Client: A tryptophan sits in a loop at the binding site of my target, a bacterial ATPase, with acidic residues and arginines elsewhere in the site.

The target sequence: MATTSDTSVRREVVVNAPVERAFAVFTERFDTWWPRDFQIAERPAQVFVMEPRAGGRWYERAADGTECEWGEVLAWEPPSRLLLAWRISASWQYDPGLLTEVDVRFTDAGDGRTRVVLEHRGLEQYGAEAGRMTGTFGSDGGWSRVLAGYAAVVSR

The starting nanobody: EVQLVESGGGLVQAGGSLRLSCAASGSISSSAKMRWYRQAPGKQRELVASINSGGTTYYVDSVKGRFTISRDNAENTLYLQMNSLKPEDTAVYYCWDNYIGNDFGAYWGQGTQVTVSS

In silico complex, binder last:
Amino acid sequence: MATTSDTSVRREVVVNAPVERAFAVFTERFDTWWPRDFQIAERPAQVFVMEPRAGGRWYERAADGTECEWGEVLAWEPPSRLLLAWRISASWQYDPGLLTEVDVRFTDAGDGRTRVVLEHRGLEQYGAEAGRMTGTFGSDGGWSRVLAGYAAVVSR
Amino acid sequence: EVQLVESGGGLVQAGGSLRLSCAASGSISSSAKMRWYRQAPGKQRELVASINSGGTTYYVDSVKGRFTISRDNAENTLYLQMNSLKPEDTAVYYCWDNYIGNDFGAYWGQGTQVTVSS
């Protein structure tokens, strides 16, 4: 029988936009709200990219064309669901053998609003670092900060 | 509570030097990355330099050869040695860290002003 450990972070916001706009801003306008200090590579990122399809890439690109992979789009179900692979190790490097999942769901909250629920799962894949990574993603500076930036852009 | 506190800014003439310090409230030995950013009036905050836990450094082209980033894990302090300063280096300089002791997450300092007069 497996020992239960901290394996996920769940955060949500309610935004003043219908579901279609909430999804479009999250995905198609990803580069406008993702925090710049959350780039993974050392070289300054020029753009953050989320390709709009299942099997698409999730990555950053520097001005000289150098790319750093973050992971992939595992499910693309507009306007209600996005599932992403996050393959960034505890040392902030791309690791193709690491699989954690960011599951984002968009549901009607009435009055032209959308409830956006983000759940980062599979954090036990970090092994000995799982507690630290769960704490990092769950901190005020983690997913809460990311979603606050998203909500600010959506509500413009 | 986690804090990053920058110091060492000030007014300096072009060609001069300053050393910035960033004191962390906890251990930085587990920090995968630490960085210096700067923000000039009316501009967006930009990366200046970074250093990882293994000591590998990166500098933007505009400061390469003039600035040196270093970290002292025993003193929980990040440094930026700035030589051959130019008026375009005038900005508020910010420290950034992705982990401090038992306090997880990404952290910013409050900034220190550097002003380079011609």

Consultant: The structures and binding effects I describe are computed, not measured. Numbering runs sequentially along each chain, with no antibody scheme, and every substitution is in the binder.

Client: In the model, does Phe104Ser + Ala106Gln tighten or loosen the complex?

Consultant: It loosens the modelled complex. In the starting CDR3, Phe104 rests against the target's Arg132, Gly135 and Thr136, and Ala106 against its Phe38. The variant cannot be placed reliably. Losing nonpolar surface may be the cause, though either substitution could be responsible.

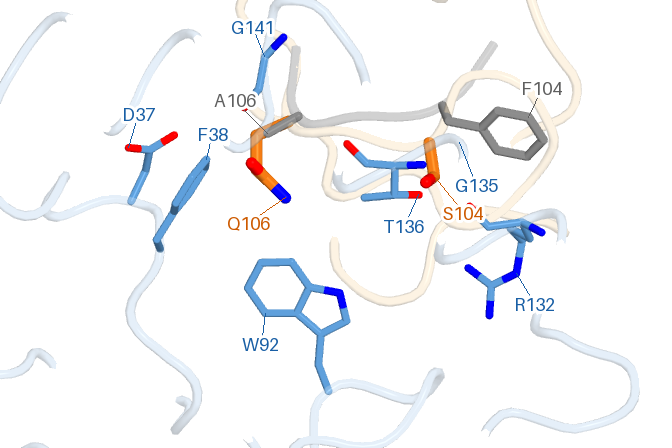
Phe104Ser + Ala106Gln on the earlier pose near Phe38, Arg132 and Thr136, with old side chains gray, new ones orange and target residues blue. Here and below, any dashes link polar atoms that lie close in one sampled model; the description keeps to bonds found in a majority of the models.

Client: Suppose Gly101Asp + Phe104Tyr were present. Would this be a poorer binder?

Consultant: Yes, a far poorer one is predicted, with no dependable pose. Gly101 has no regular target contact, but aspartate would add charge and restrict the CDR3 backbone. Tyrosine adds a hydroxyl to the ring facing the target's helix. Their effects cannot be separated.

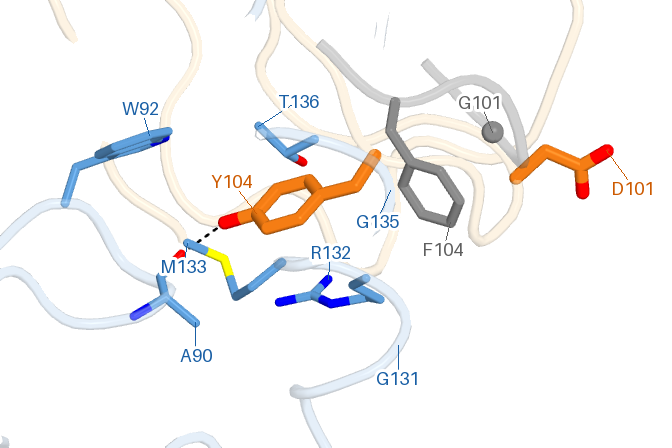
Gly101Asp + Phe104Tyr with target residues Trp92, Arg132 and Thr136.

Client: Judge Ile51Arg: does binding drop?

Consultant: No, predicted binding climbs. Ile51, in CDR2, has no lasting target contact, and arginine only grazes the target's Glu42. However, the binder's Ser50 gains a hydrogen bond to the Glu42 backbone, its Asn52 settles against Glu42, and its Lys33 meets the target's Ile40. The benefit may be indirect, through better seating of these neighbours. This becomes the best design so far.

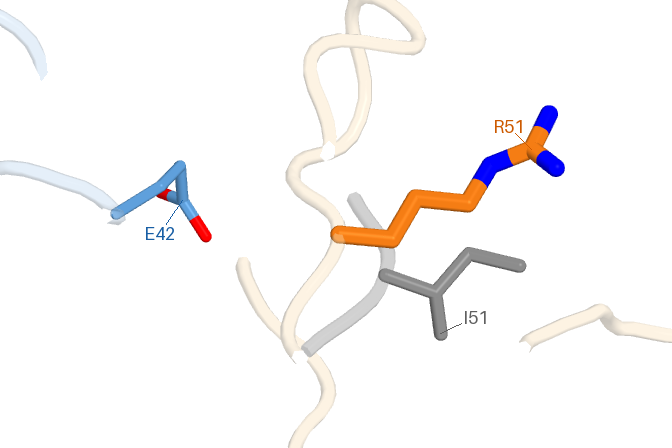
Ile51Arg with the target's Glu42.

Client: Does adding Ser30Tyr + Tyr58Asp sacrifice binding strength?

Consultant: No, computed strength improves, and both carry forward. Tyr58, in CDR2, lies along the target's Glu42, Arg43 and Pro44. Aspartate gives up the proline contact but forms a salt bridge with Arg43. The binder's Asn52 also gains a hydrogen bond to Glu42, while its Ser50 loses one. Neither residue at CDR1 position 30 holds a contact here, so the charge pairing is a plausible explanation, though it is not isolated.

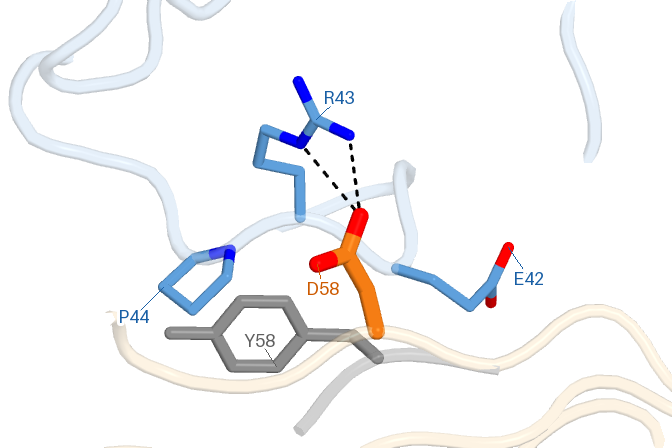
Tyr58Asp with target residues Glu42, Arg43 and Pro44.

Client: Would Ile100Glu + Gly101His hurt the binder's grip?

Consultant: Yes, it is expected to weaken binding severely. In CDR3, Ile100 leans on the target's Arg132 and Gly101 brushes it. Glutamate might seem a natural partner for arginine, yet no trustworthy pose emerges. The contact may rely on the arginine's hydrocarbon stem, although this step alone cannot clear the histidine.

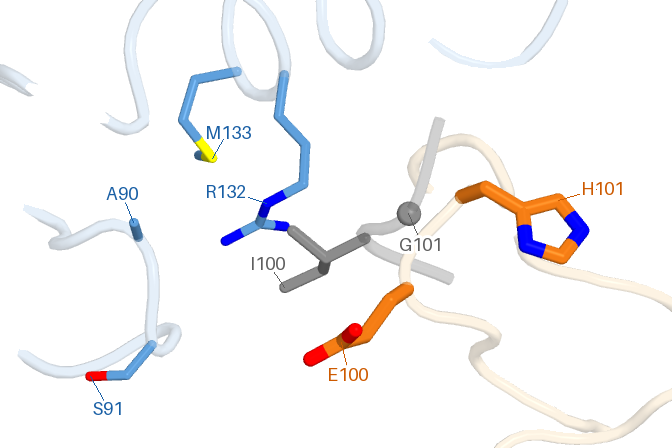
Ile100Glu + Gly101His with target residues Ser91, Arg132 and Met133.

Client: Does Asn52Ala + Ile100Arg tighten or loosen the complex?

Consultant: The modelled complex loosens greatly, and its geometry becomes uncertain. Alanine cannot make Asn52's hydrogen bond to the target's Glu42, and arginine at 100 would bring a like charge toward the target's Arg132. Either could do harm.

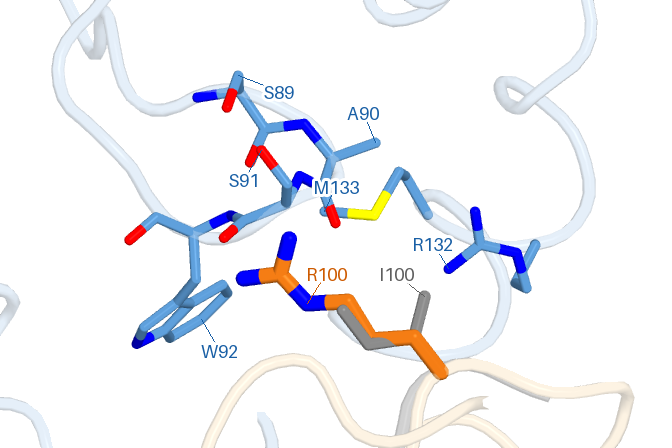
Ile100Arg, laid onto the earlier pose, with target residues Trp92, Arg132 and Met133.

Client: With Gly101His alone, would this become a poorer binder?

Consultant: No, it is predicted to be about as good as before, and the best design so far stays. Glycine's faint touch on the target's Arg132 disappears, and histidine finds no steady partner. This tolerance suggests that Ile100Glu drives the loss when the two are combined.

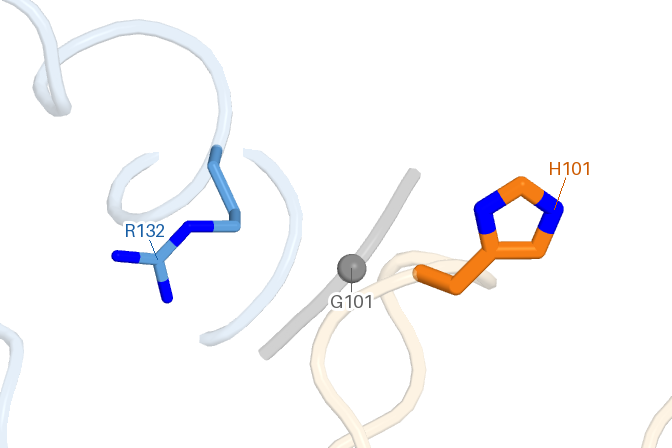
Gly101His with the target's Arg132.

Client: Judge Arg51Ser + Ile100Met: does binding drop?

Consultant: Yes, predicted binding drops sharply, with no reliable placement. Serine removes the helpful arginine at the fringe of the target's Glu42. Methionine stays nonpolar but is more flexible than isoleucine and lacks its branch, so it may fit less well against the target's Arg132. The blame cannot be divided.

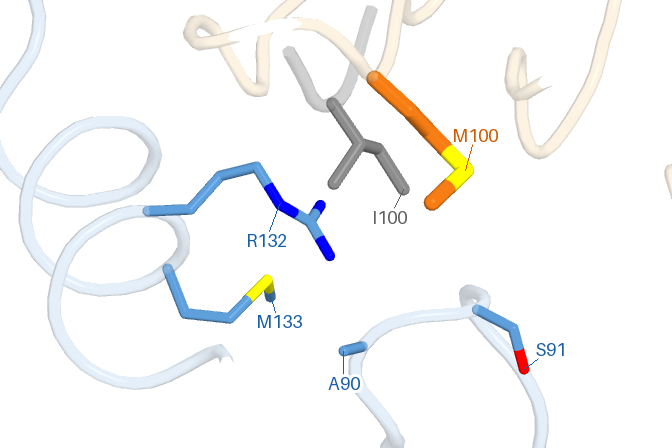
Ile100Met, laid onto the earlier pose, with target residues Ser91, Arg132 and Met133.

Client: Does Gly54Ala + Asn98Leu sacrifice strength?

Consultant: No, predicted strength improves, making this the best design so far. Asn98, in CDR3, contacts the target's Trp92, and leucine reaches both Trp92 and Phe38. A nonpolar side chain should suit those aromatic rings better than an amide. In CDR1, Tyr30 now meets the target's Ser91 and Arg132, and Ala32 meets Trp92, although the binder's Lys33 and Arg35 lose hydrogen bonds to the target backbone. CDR2 position 54 stays out of steady contact, so leucine is the likelier contributor.

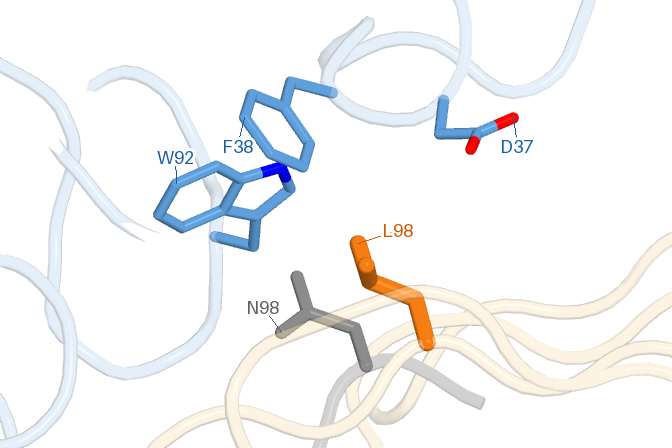
Asn98Leu with target residues Asp37, Phe38 and Trp92.

Client: Would Asp58Ala + Asn102Gly hurt the grip?

Consultant: Yes, the computed grip is much weaker. Alanine touches the target's Glu42 but cannot keep Asp58's salt bridge with Arg43. CDR3 position 102 only skims the target around Gly135 and Ser139, before and after. The lost charge pair is the clearer suspect, though glycine could also make the loop floppier.

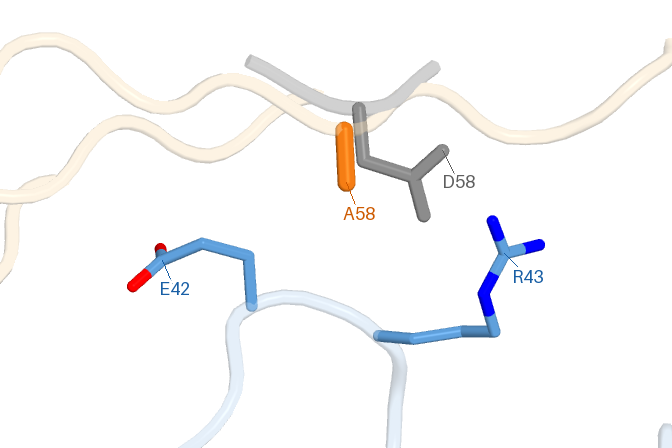
Asp58Ala with target residues Glu42 and Arg43.

Client: Does Ser50Gln + Ser53Ile tighten or loosen the complex?

Consultant: It loosens the predicted complex considerably. In the best design so far, Ser50 in CDR2 hydrogen bonds to the target's Glu42, whereas the longer glutamine merely presses against it. Isoleucine makes fuller contact with the target's Ser91 than Ser53 does, but the binder's Tyr30, Ala32 and Asn52 all lose contacts. The added bulk may unseat them.

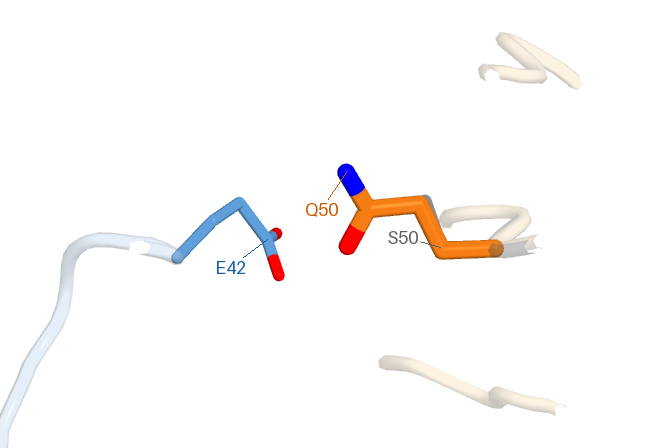
Ser50Gln with the target's Glu42, the old binder laid onto the new pose.

Client: Suppose Ser50Asn + Thr56Ile were present. A poorer binder?

Consultant: Yes, much poorer in the model. Asparagine also touches the target's Glu42 without hydrogen bonding to it. CDR2 position 56 trades a glancing contact with Glu42 for one with Gln93, and the binder's Lys33 loses its bond to the target's Ala41 backbone. Both amides at 50 miss serine's bond, hinting that a short hydroxyl fits best, though neither appears alone.

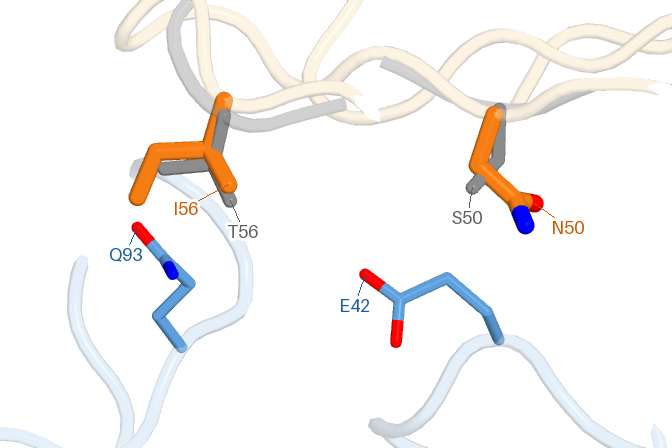
Ser50Asn + Thr56Ile with target residues Glu42 and Gln93, the old binder laid onto the new pose.

Client: Judge Leu98Val: does binding drop?

Consultant: Yes, predicted binding drops. The shorter valine keeps the target's Trp92 but no longer reaches Phe38. The binder's Lys33 also shifts its backbone hydrogen bond from the target's Ala41 to Trp92. Being nonpolar is apparently not enough here: the side chain seems to need leucine's reach.

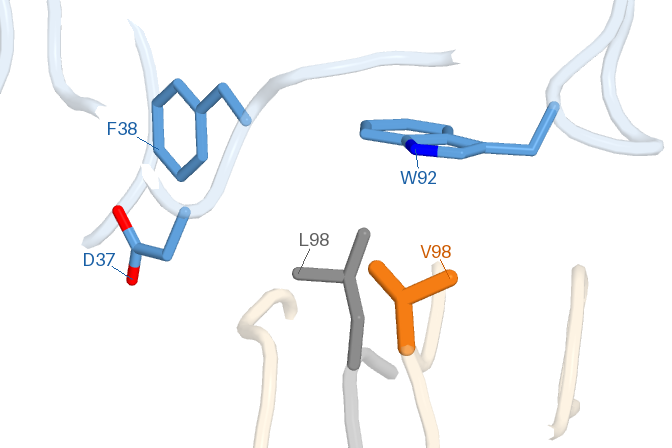
Leu98Val with target residues Asp37, Phe38 and Trp92.

Client: Does Lys33Tyr + Phe104Leu sacrifice strength?

Consultant: Yes, a great deal of predicted strength, and the pose is unresolved. Lys33, in CDR1, forms a salt bridge with the target's Glu42 and hydrogen bonds to the backbone of Ile40 and Ala41. Neutral tyrosine cannot reproduce that network. Phe104 now nestles among the target's Phe38, Trp92, Thr136, Gly141 and Gly142, a space leucine may underfill. Either loss could matter.

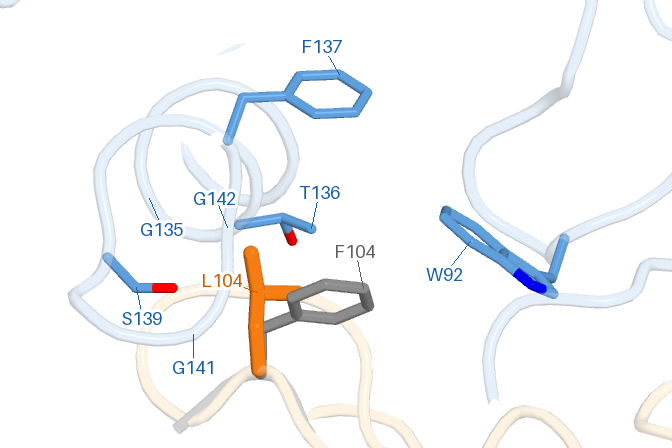
Phe104Leu, laid onto the earlier pose, with target residues Trp92, Thr136, Gly141 and Gly142.

Client: Would Leu98Val + Ala106Tyr hurt the grip?

Consultant: Yes, binding is expected to weaken greatly. Tyrosine keeps Ala106's contact with the target's Asp37 and adds Phe38, but valine loses Phe38 and scarcely reaches Trp92. The loss is larger than with Leu98Val alone, so the bulky ring appears to do harm in this combination, perhaps by holding CDR3 away from the target.

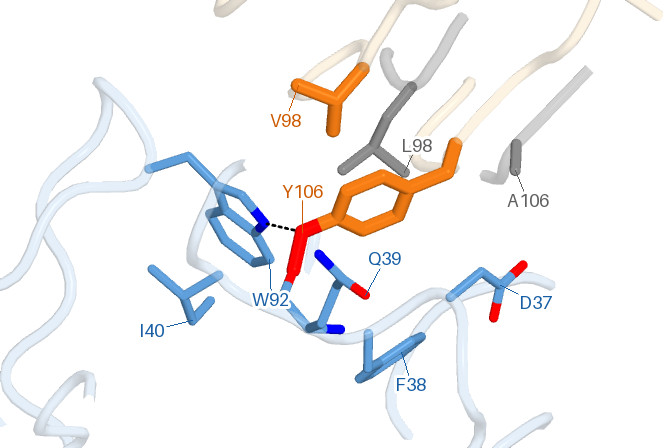
Leu98Val + Ala106Tyr with target residues Asp37, Phe38 and Trp92.

Client: Does Tyr30Phe + Leu98Asn tighten or loosen the complex?

Consultant: The computed complex is far looser, and the binder shifts position. Phenylalanine, lacking the hydroxyl, does not hold Tyr30's contacts with the target's Ser91 and Arg132. Asparagine loses the target's Phe38 and only brushes Trp92, from which the binder's Ala32 and Ile100 also withdraw. This fits a preference for leucine at 98, though position 30 may contribute.

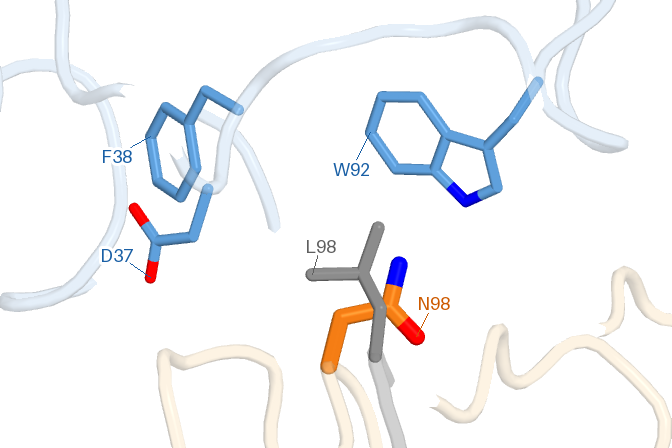
Leu98Asn with target residues Asp37, Phe38 and Trp92.

Client: Suppose Ser53Asp + Ile100Val were present. Would this be a poorer binder?

Consultant: Yes, far poorer by prediction. Ile100 now spans the target's Trp92, Arg132, Met133 and Thr136, and valine, a carbon shorter, loses Trp92. Aspartate gives up Ser53's light touch on the target's Ser91 and adds an apparently unpartnered charge. The binder's Ala32 also leaves Trp92, so poorer coverage of that ring may be part of the cause.

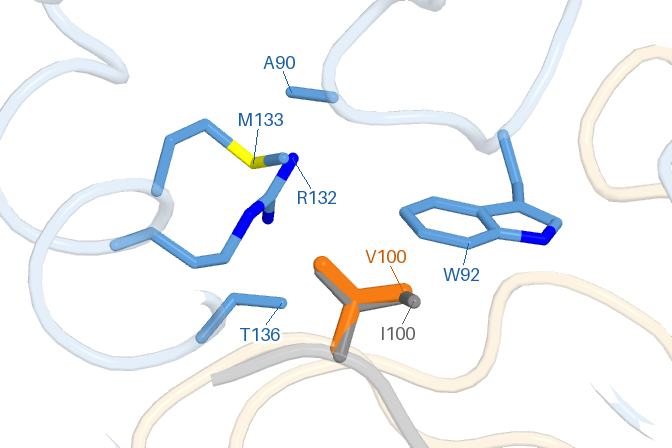
Ile100Val with target residues Trp92, Arg132, Met133 and Thr136.

Client: Which design comes out best overall?

Consultant: The one carrying Ser30Tyr + Ile51Arg + Gly54Ala + Tyr58Asp + Asn98Leu. It is predicted to bind far better than the start, with a confidently modelled interface.

Its sequence: EVQLVESGGGLVQAGGSLRLSCAASGSISYSAKMRWYRQAPGKQRELVASRNSAGTTDYVDSVKGRFTISRDNAENTLYLQMNSLKPEDTAVYYCWDLYIGNDFGAYWGQGTQVTVSS

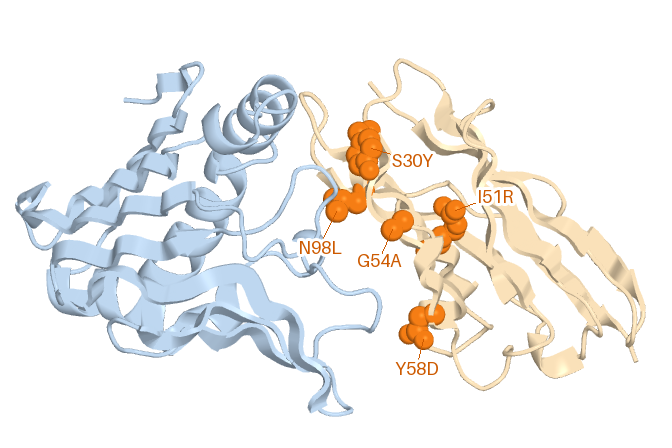
The whole final complex, with the target pale blue, the binder pale orange and side chains that differ from the start as orange spheres.

Client: What does this target want from a binder?

Consultant: The predictions favor closely fitted nonpolar side chains around the target's Trp92 and Phe38. On the binder, that means Leu98 bridging both rings, Ile100 reaching from Trp92 to the helix bearing Arg132, and Phe104 lying between the rings and Thr136. The binder's Ala32 and Tyr30 flank this patch, and its Gly101 backbone hydrogen bonds to Thr136.

Along the target's loop from Ile40 to Pro44, they favor complementary polar groups: the binder's Lys33 and Ser50 for Glu42, and its Asp58 for Arg43, with Arg51 apparently helping indirectly.

They argue against shorter or polar residues at 98, charge at 100, replacing the phenylalanine at 104, and extra bulk at 50 or 106. Most of those warnings come from paired substitutions, so the firmest single-position preferences are arginine over isoleucine at 51 and leucine over valine at 98.